The starting design is an antibody Fv modelled against thioredoxin from Blumeria hordei, with its heavy and light chains meeting a patch made largely of loops. All structures and binding outcomes described here are computational estimates, and none has been measured.

Target sequence: MVIHTITSLDGYRELVRNHERVVVQFTADWCGPCKTIAPKLQELSEEFKNIHFTSANVDHSLDLCAEFNIKSIPSFIAVKNGNKNGHIVGGSYSSLRQIIEDLARP

Starting design: VH: EVQLVESGGGLVQPGGSLRLSCAASGFTFSSSRMSWVRQAPGKGLEWVSLIASSSFIDYADSVKGRFIISRDNSKNTLYLQMNSLRAEDTAVYYCARAQDDGSMDVWGQGTTVTVSS VL: DIQLTQSPSFLSASVGDRVTITCRASQGIGNALAWYQQKPGKAPKLLIYGASKLQSGVPSRFSGSGSGTEFKLTISSLQPEDFATYYCQQGFIQPRFTFGQGTRLEIK

Co-folded model of the target and the binder:
Amino acid sequence: MVIHTITSLDGYRELVRNHERVVVQFTADWCGPCKTIAPKLQELSEEFKNIHFTSANVDHSLDLCAEFNIKSIPSFIAVKNGNKNGHIVGGSYSSLRQIIEDLARP
Amino acid sequence: EVQLVESGGGLVQPGGSLRLSCAASGFTFSSSRMSWVRQAPGKGLEWVSLIASSSFIDYADSVKGRFIISRDNSKNTLYLQMNSLRAEDTAVYYCARAQDDGSMDVWGQGTTVTVSS
Amino acid sequence: DIQLTQSPSFLSASVGDRVTITCRASQGIGNALAWYQQKPGKAPKLLIYGASKLQSGVPSRFSGSGSGTEFKLTISSLQPEDFATYYCQQGFIQPRFTFGQGTRLEIK
């Protein structure tokens, strides 16, 4: 399963219009902890195939960061039917798994 | 030699303003993430602000809306504009270089800000 | 924000002693923890990064261990120059770093 890239608020809006369940990871090239969690996010994307997993680089996605008030990374937003379903900052594996399990429920 | 040198501290009345500077040398400043950390007299270390890029900046809640971090890469200088100063802002202010893992491997000597009537 | 709690807050020890300082995080932070030494009137000095990696120029009597939520700084044989205040700091949530409250280590 590939983690898809989004770069703008318009791209996000199109994404959530077309996918019932979306996870957005906010990251940066300079963020060591973001790189450490990335393999675990990849594993989750292979386990939860009903969820669309995406990534946004905070240095290239200013309007998207402003929309969600992203001030810290790694951060994860769970979106269900276009509505925010969960939000974590940091993202220990257990916290990340919990919001994804919640998102996956019917 | 990697070096950070703060300046601009002083005595100021509540509600006043100061601008702190941090001159950097011995490393590629433009690609570095830079932080301000303060320490009130007799107290521990408190993170104040970080600038990772021109678009990724954040502040401690205690200073948000009053302090503005900035940098001038052509002058290898980090700034902290401090407005609406309060007595609780009295501290030694350090600039520090942050690594990708968030550790701060280089620190300046600090500059003292005293906010008092 | 991630809270870091150090224990003990104060420690009295003799030259030659082995000491351990503990830092506990309010949530898992992997290995994104640093340890600093600060002497009165001086800037903090990085000792340990990545929970267990020794910063260049730091004596080998300093070591760090732990991951997740519990971390330790150990000084294997105290020297006179080691009497200082020690801080842990998380770098997991960037840029909103946090520090422990500090552990003051004094000579007995």

Binder residues carry H: or L: for the heavy or light chain, and target residues have no prefix. Numbering runs sequentially along each chain.

Target W30 is surrounded by H:R33, H:A52, H:F56, H:D100 and L:Q94. Backbone hydrogen bonds join H:D100 to G32 and L:Q94 to I73, while H:S53 hydrogen-bonds to D59. Alongside, L:F92 and L:I93 cover the stretch from V89 to G91. This is the initial working design, which is replaced whenever a candidate ranks better.

## Candidate 1: L:Q94->I

In CDR-L3, L:Q94->I ranks worse than the starting design. Glutamine lies against W30 and bonds to I73 through its backbone, whereas the variant has no reliable pose. Isoleucine could make the same backbone bond, so the contacts do not explain the setback in this background.

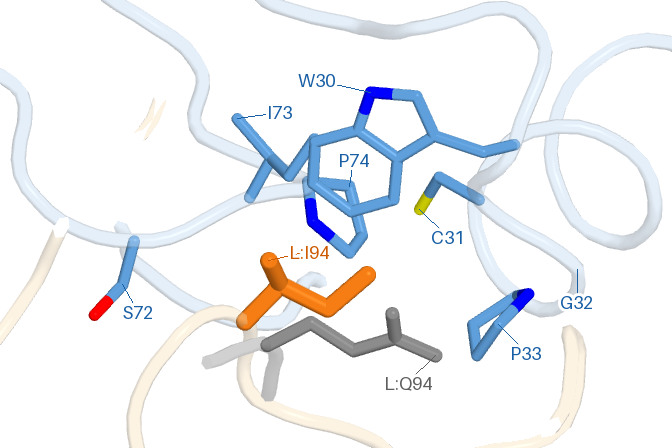
L:Q94->I is overlaid on the earlier pose, with the old side chain gray, the new one orange and target residues, including W30, P33 and I73, blue. The close-ups each come from a single predicted structure, whose polar contacts are dashed; a bond that most other predictions lack is treated as absent in the text.

## Candidate 2: H:F56->V

The CDR-H2 substitution H:F56->V is predicted to impair binding. Phenylalanine spans W30, V58, K71, S72 and I73. Valine is also hydrophobic but probably too short to cover that surface, and the binder's placement becomes uncertain.

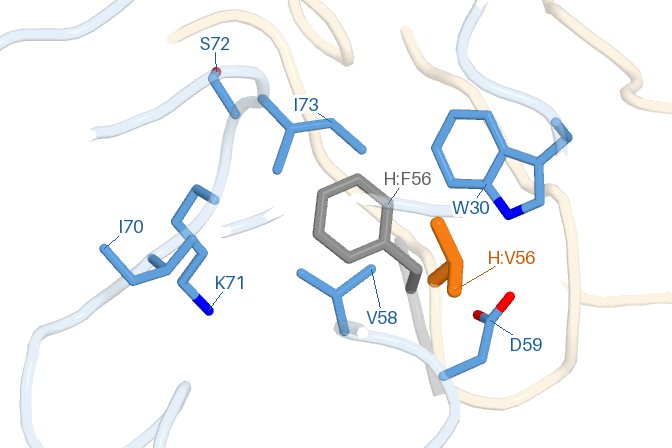
H:F56->V is laid onto the earlier pose beside W30, V58 and I73.

## Candidate 3: L:Q94->N

L:Q94->N scores below the working design and yields no dependable pose. The amide is kept on a shorter side chain, which may no longer reach W30 and offers less nonpolar surface.

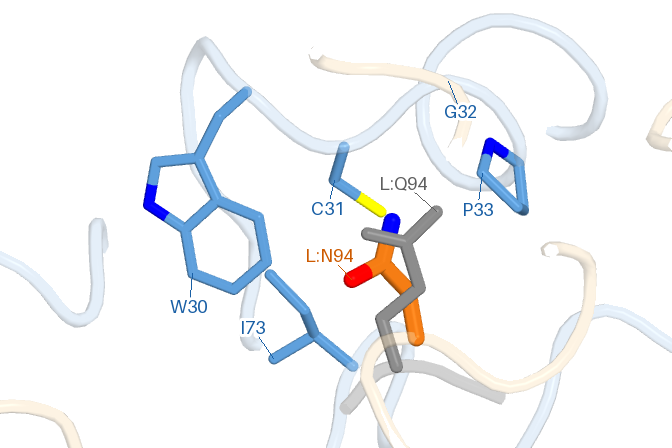
L:Q94->N is shown with W30, P33 and I73.

## Candidate 4: H:F56->D

With H:F56->D, the Fv is expected to be a weaker binder, and its position is unresolved. Aspartate would replace the ring against W30, V58 and I73 with a small, charged group that is costly to bury.

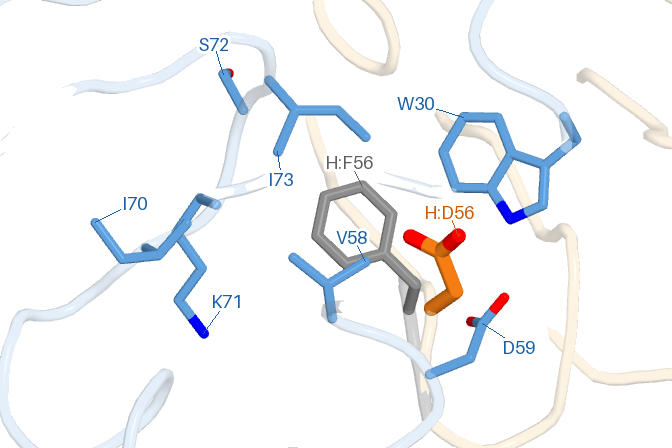
H:F56->D is overlaid on the earlier pose near W30, V58 and D59.

## Candidate 5: L:I93->V

The conservative CDR-L3 substitution L:I93->V ranks worse. Isoleucine rests against V89 and G90, while the valine variant cannot be placed with confidence. Losing even one carbon may loosen this packing.

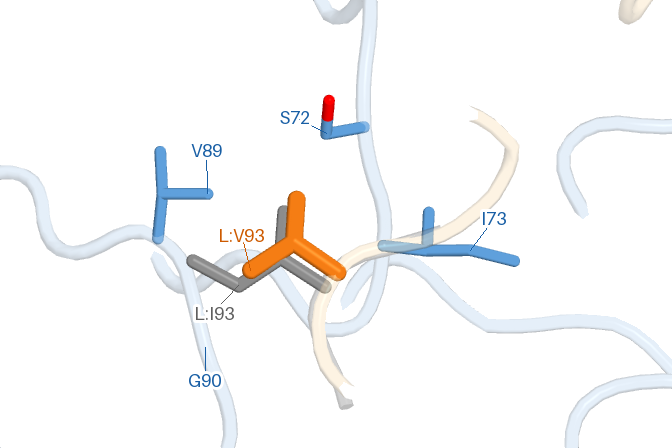
L:I93->V appears beside V89 and G90.

## Candidate 6: H:F56->R

Weaker binding is predicted for H:F56->R, with no trustworthy pose. Arginine has ample length, but its flexible, charged side chain is probably a poor replacement against W30 and I73. Together with valine and aspartate, it suggests a need for both bulk and hydrophobicity.

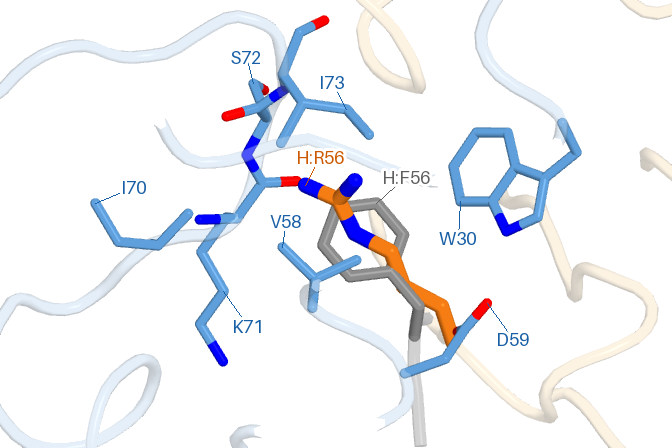
H:F56->R is superimposed on the earlier pose with W30, K71 and I73.

## Candidate 7: H:D58->T

H:D58->T, in CDR-H2, scores below the working design. Aspartate only grazes K71 and S72, and the new contacts are uncertain. Threonine's branched shape and shorter polar reach may suit this loop poorly.

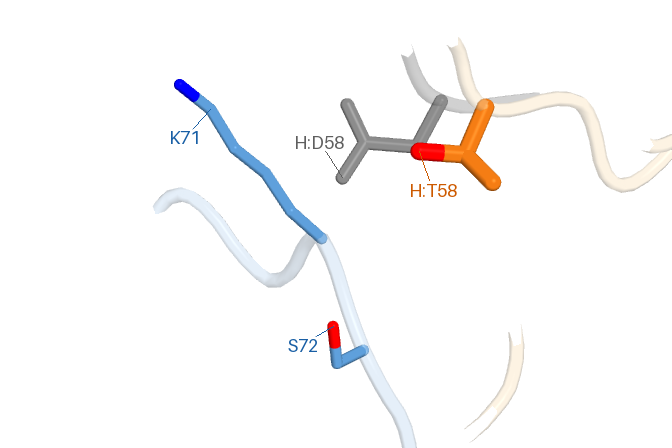
H:D58->T is shown next to K71 and S72.

## Candidate 8: L:G91->I

L:G91->I is predicted to impair binding. This CDR-L3 glycine makes marginal contact with P33, and the variant lacks a well-defined pose. A branched side chain could crowd the loop or restrict its backbone.

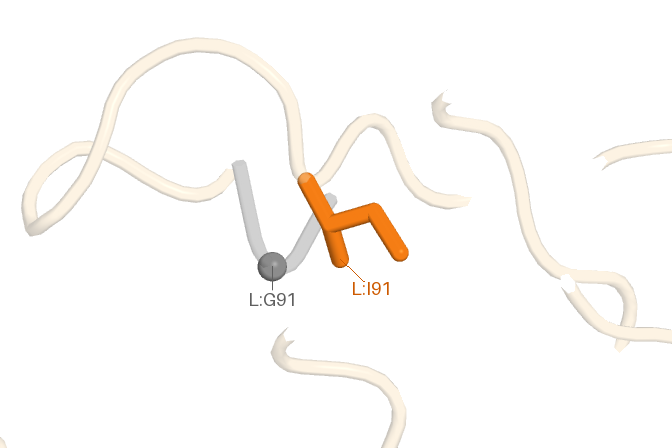
L:G91->I is shown with no target residue close enough to draw.

## Candidate 9: H:S53->D

H:S53->D ranks about level with the working design and is not kept. The CDR-H2 serine hydrogen-bonds to D59, whereas aspartate bonds to S92 in a different pose. Repulsion from D59 may encourage the rearrangement, which brings no predicted advantage.

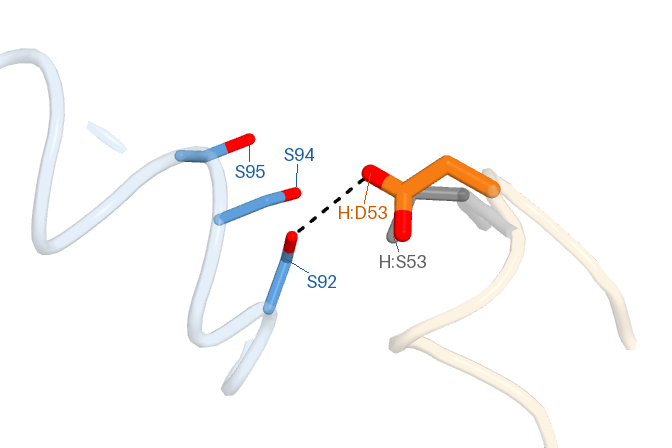
H:S53->D appears near S92, S94 and S95, with the old binder laid onto the new pose.

## Candidate 10: H:D100->Q

In CDR-H3, H:D100->Q ranks worse. Aspartate contacts W30 and pairs its backbone with that of G32, but glutamine leaves the complex poorly defined. Since either residue could form that bond, the lost charge or added length may be responsible.

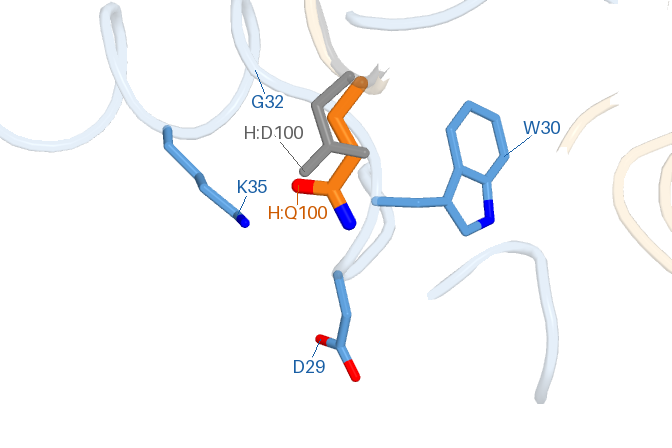
H:D100->Q is overlaid on the earlier pose beside W30, G32 and K35.

## Candidate 11: L:F92->T

A weaker binder is expected from L:F92->T. The CDR-L3 ring lies across P33, G90 and G91, and no reliable pose emerges without it. Proline and glycine offer surfaces suited to a flat aromatic group, which threonine probably cannot cover.

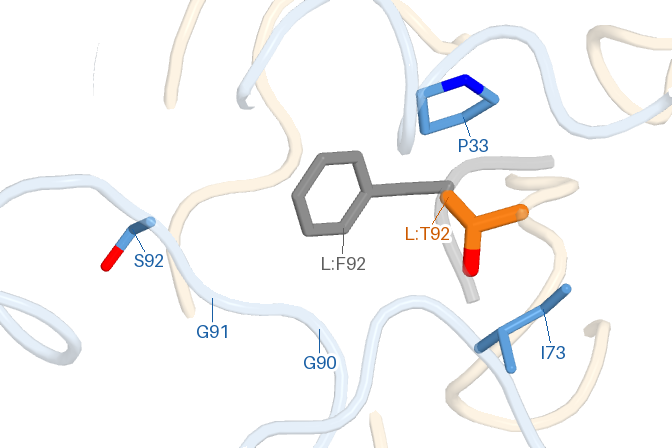
L:F92->T is laid onto the earlier pose with P33, G90 and G91.

## Candidate 12: L:R96->N

L:R96->N scores below the working design. This CDR-L3 arginine merely brushes S72, yet its replacement leaves the binding mode uncertain. So slight a contact does not explain the result.

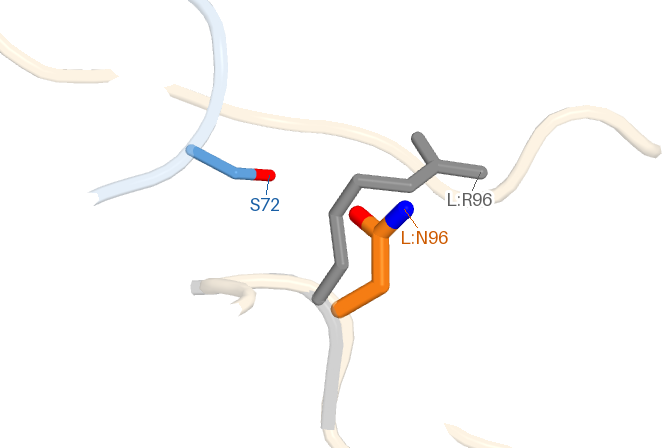
L:R96->N is superimposed on the earlier pose near S72.

## Candidate 13: L:A32->L

The CDR-L1 substitution L:A32->L ranks worse. Alanine sits just within reach of P33, and leucine gives no convincing placement. There may be too little room for the larger side chain.

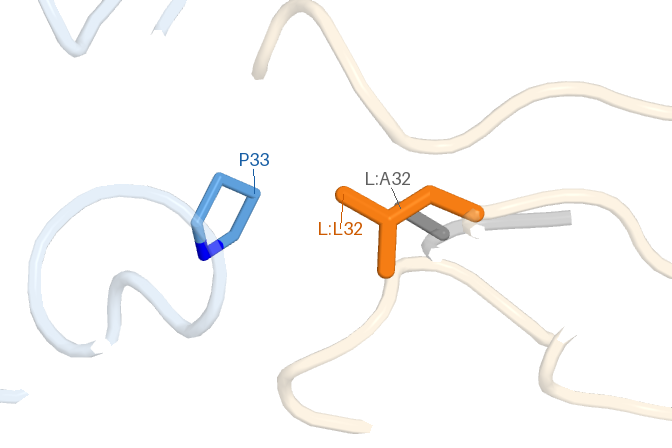
L:A32->L is shown beside P33.

## Candidate 14: H:D58->N

H:D58->N is predicted to improve binding and enters the working design. Where aspartate made only glancing contact, asparagine hydrogen-bonds to S72 and the backbone of K71. Its amide is similar in size to the carboxylate but can donate hydrogen bonds, and it reaches farther than threonine's hydroxyl, which plausibly explains the preference. Elsewhere, L:Q94 gains packing against P33, while the bond between H:S53 and D59 is lost.

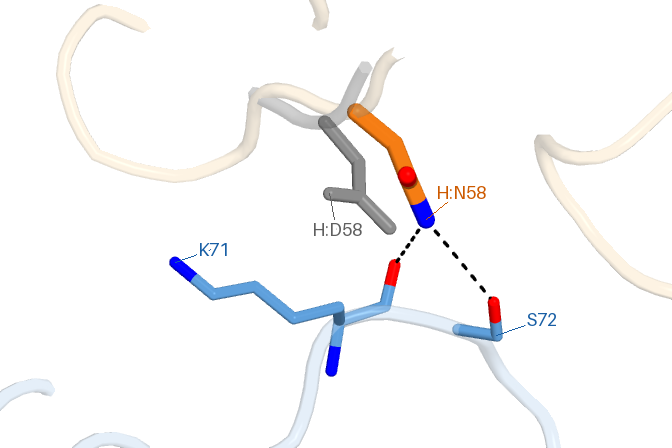
H:D58->N appears with K71 and S72.

## Candidate 15: L:G30->D

Added to H:D58->N, L:G30->D ranks better and is carried forward. The CDR-L1 glycine has no persistent target contact, whereas aspartate lightly touches T36 and G91. These contacts hardly account for the gain, although a less flexible loop or altered electrostatics might contribute.

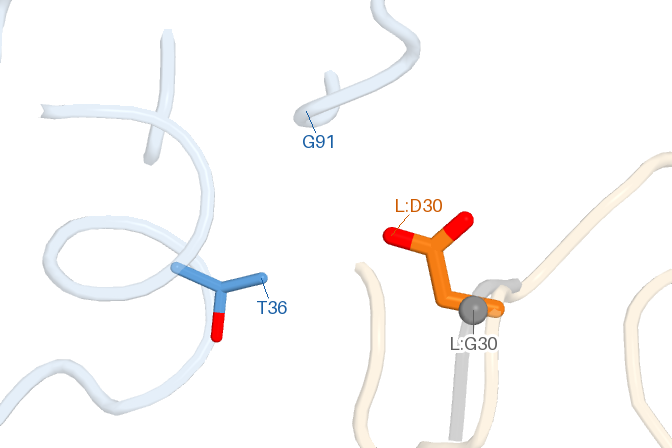
L:G30->D is shown near T36 and G91.

## Candidate 16: L:Q94->I

With H:N58 and L:D30 in place, L:Q94->I scores far above the working design and is retained. Isoleucine keeps glutamine's packing against P33 and its backbone bond with I73, and neighbouring L:P95 now settles against S72. A branched hydrophobic side chain may fit the P33 ring better and steady the loop.

The same substitution ranks worse in the starting design, where glutamine lies against W30. The P33 contact that arrives with H:D58->N may change what this position prefers, though the roles of the two earlier substitutions are not separated.

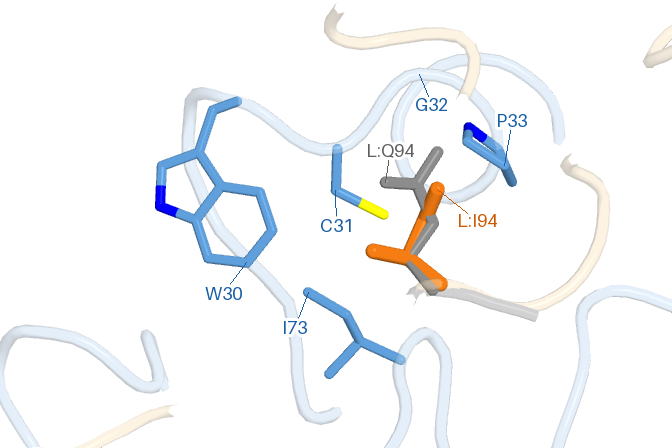
L:Q94->I appears with W30, P33 and I73.

## Candidate 17: L:I93->Y

L:I93->Y is expected to give a far weaker binder than the working design. Isoleucine fits against V89 and G90, while the tyrosine variant has no credible pose. The ring may be too bulky, and the earlier result with valine suggests a narrow tolerance for size and shape.

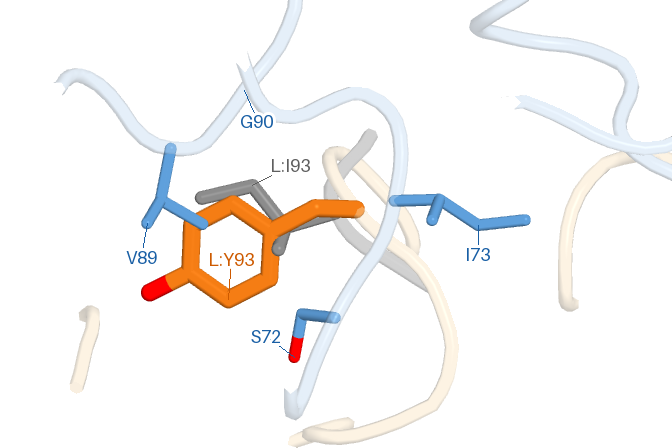
L:I93->Y is shown beside V89 and G90.

## The resulting design

The best design carries H:D58->N, L:G30->D and L:Q94->I. It ranks far better than the start, and its interface is predicted with confidence.

Final design: VH: EVQLVESGGGLVQPGGSLRLSCAASGFTFSSSRMSWVRQAPGKGLEWVSLIASSSFINYADSVKGRFIISRDNSKNTLYLQMNSLRAEDTAVYYCARAQDDGSMDVWGQGTTVTVSS VL: DIQLTQSPSFLSASVGDRVTITCRASQGIDNALAWYQQKPGKAPKLLIYGASKLQSGVPSRFSGSGSGTEFKLTISSLQPEDFATYYCQQGFIIPRFTFGQGTRLEIK

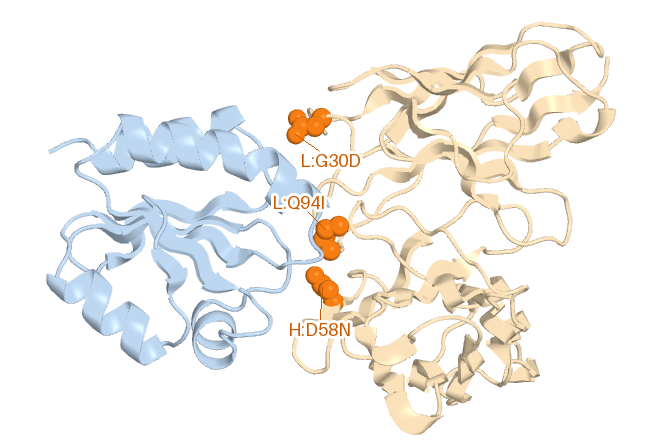
The whole final complex is shown with the target pale blue, the binder pale orange and the side chains that differ from the start as orange spheres.

The predictions favor a binder that encloses W30 with H:R33, H:A52, an aromatic H:F56 and H:D100. That aspartate keeps its backbone bond to G32 and, in the final model, forms a salt bridge with K35. Beside K71 and S72, the preferred side chain is the short, neutral amide of H:N58.

On the light chain, they favor closely fitted hydrophobic residues: L:F92 against G91, L:I93 against V89 and G90, L:I94 against P33 with its backbone bonded to I73, and L:P95 against S72. Aspartate is preferred to glycine at peripheral L:30, and the advantage of L:I94 appears only in the background containing H:N58 and L:D30.

The changes to avoid are small or charged replacements for H:F56, a small polar one for L:F92, resizing L:I93, and adding bulk at L:A32 or L:G91. Threonine at H:58 and neutral amides in place of H:D100 or L:R96 are likewise predicted to weaken binding.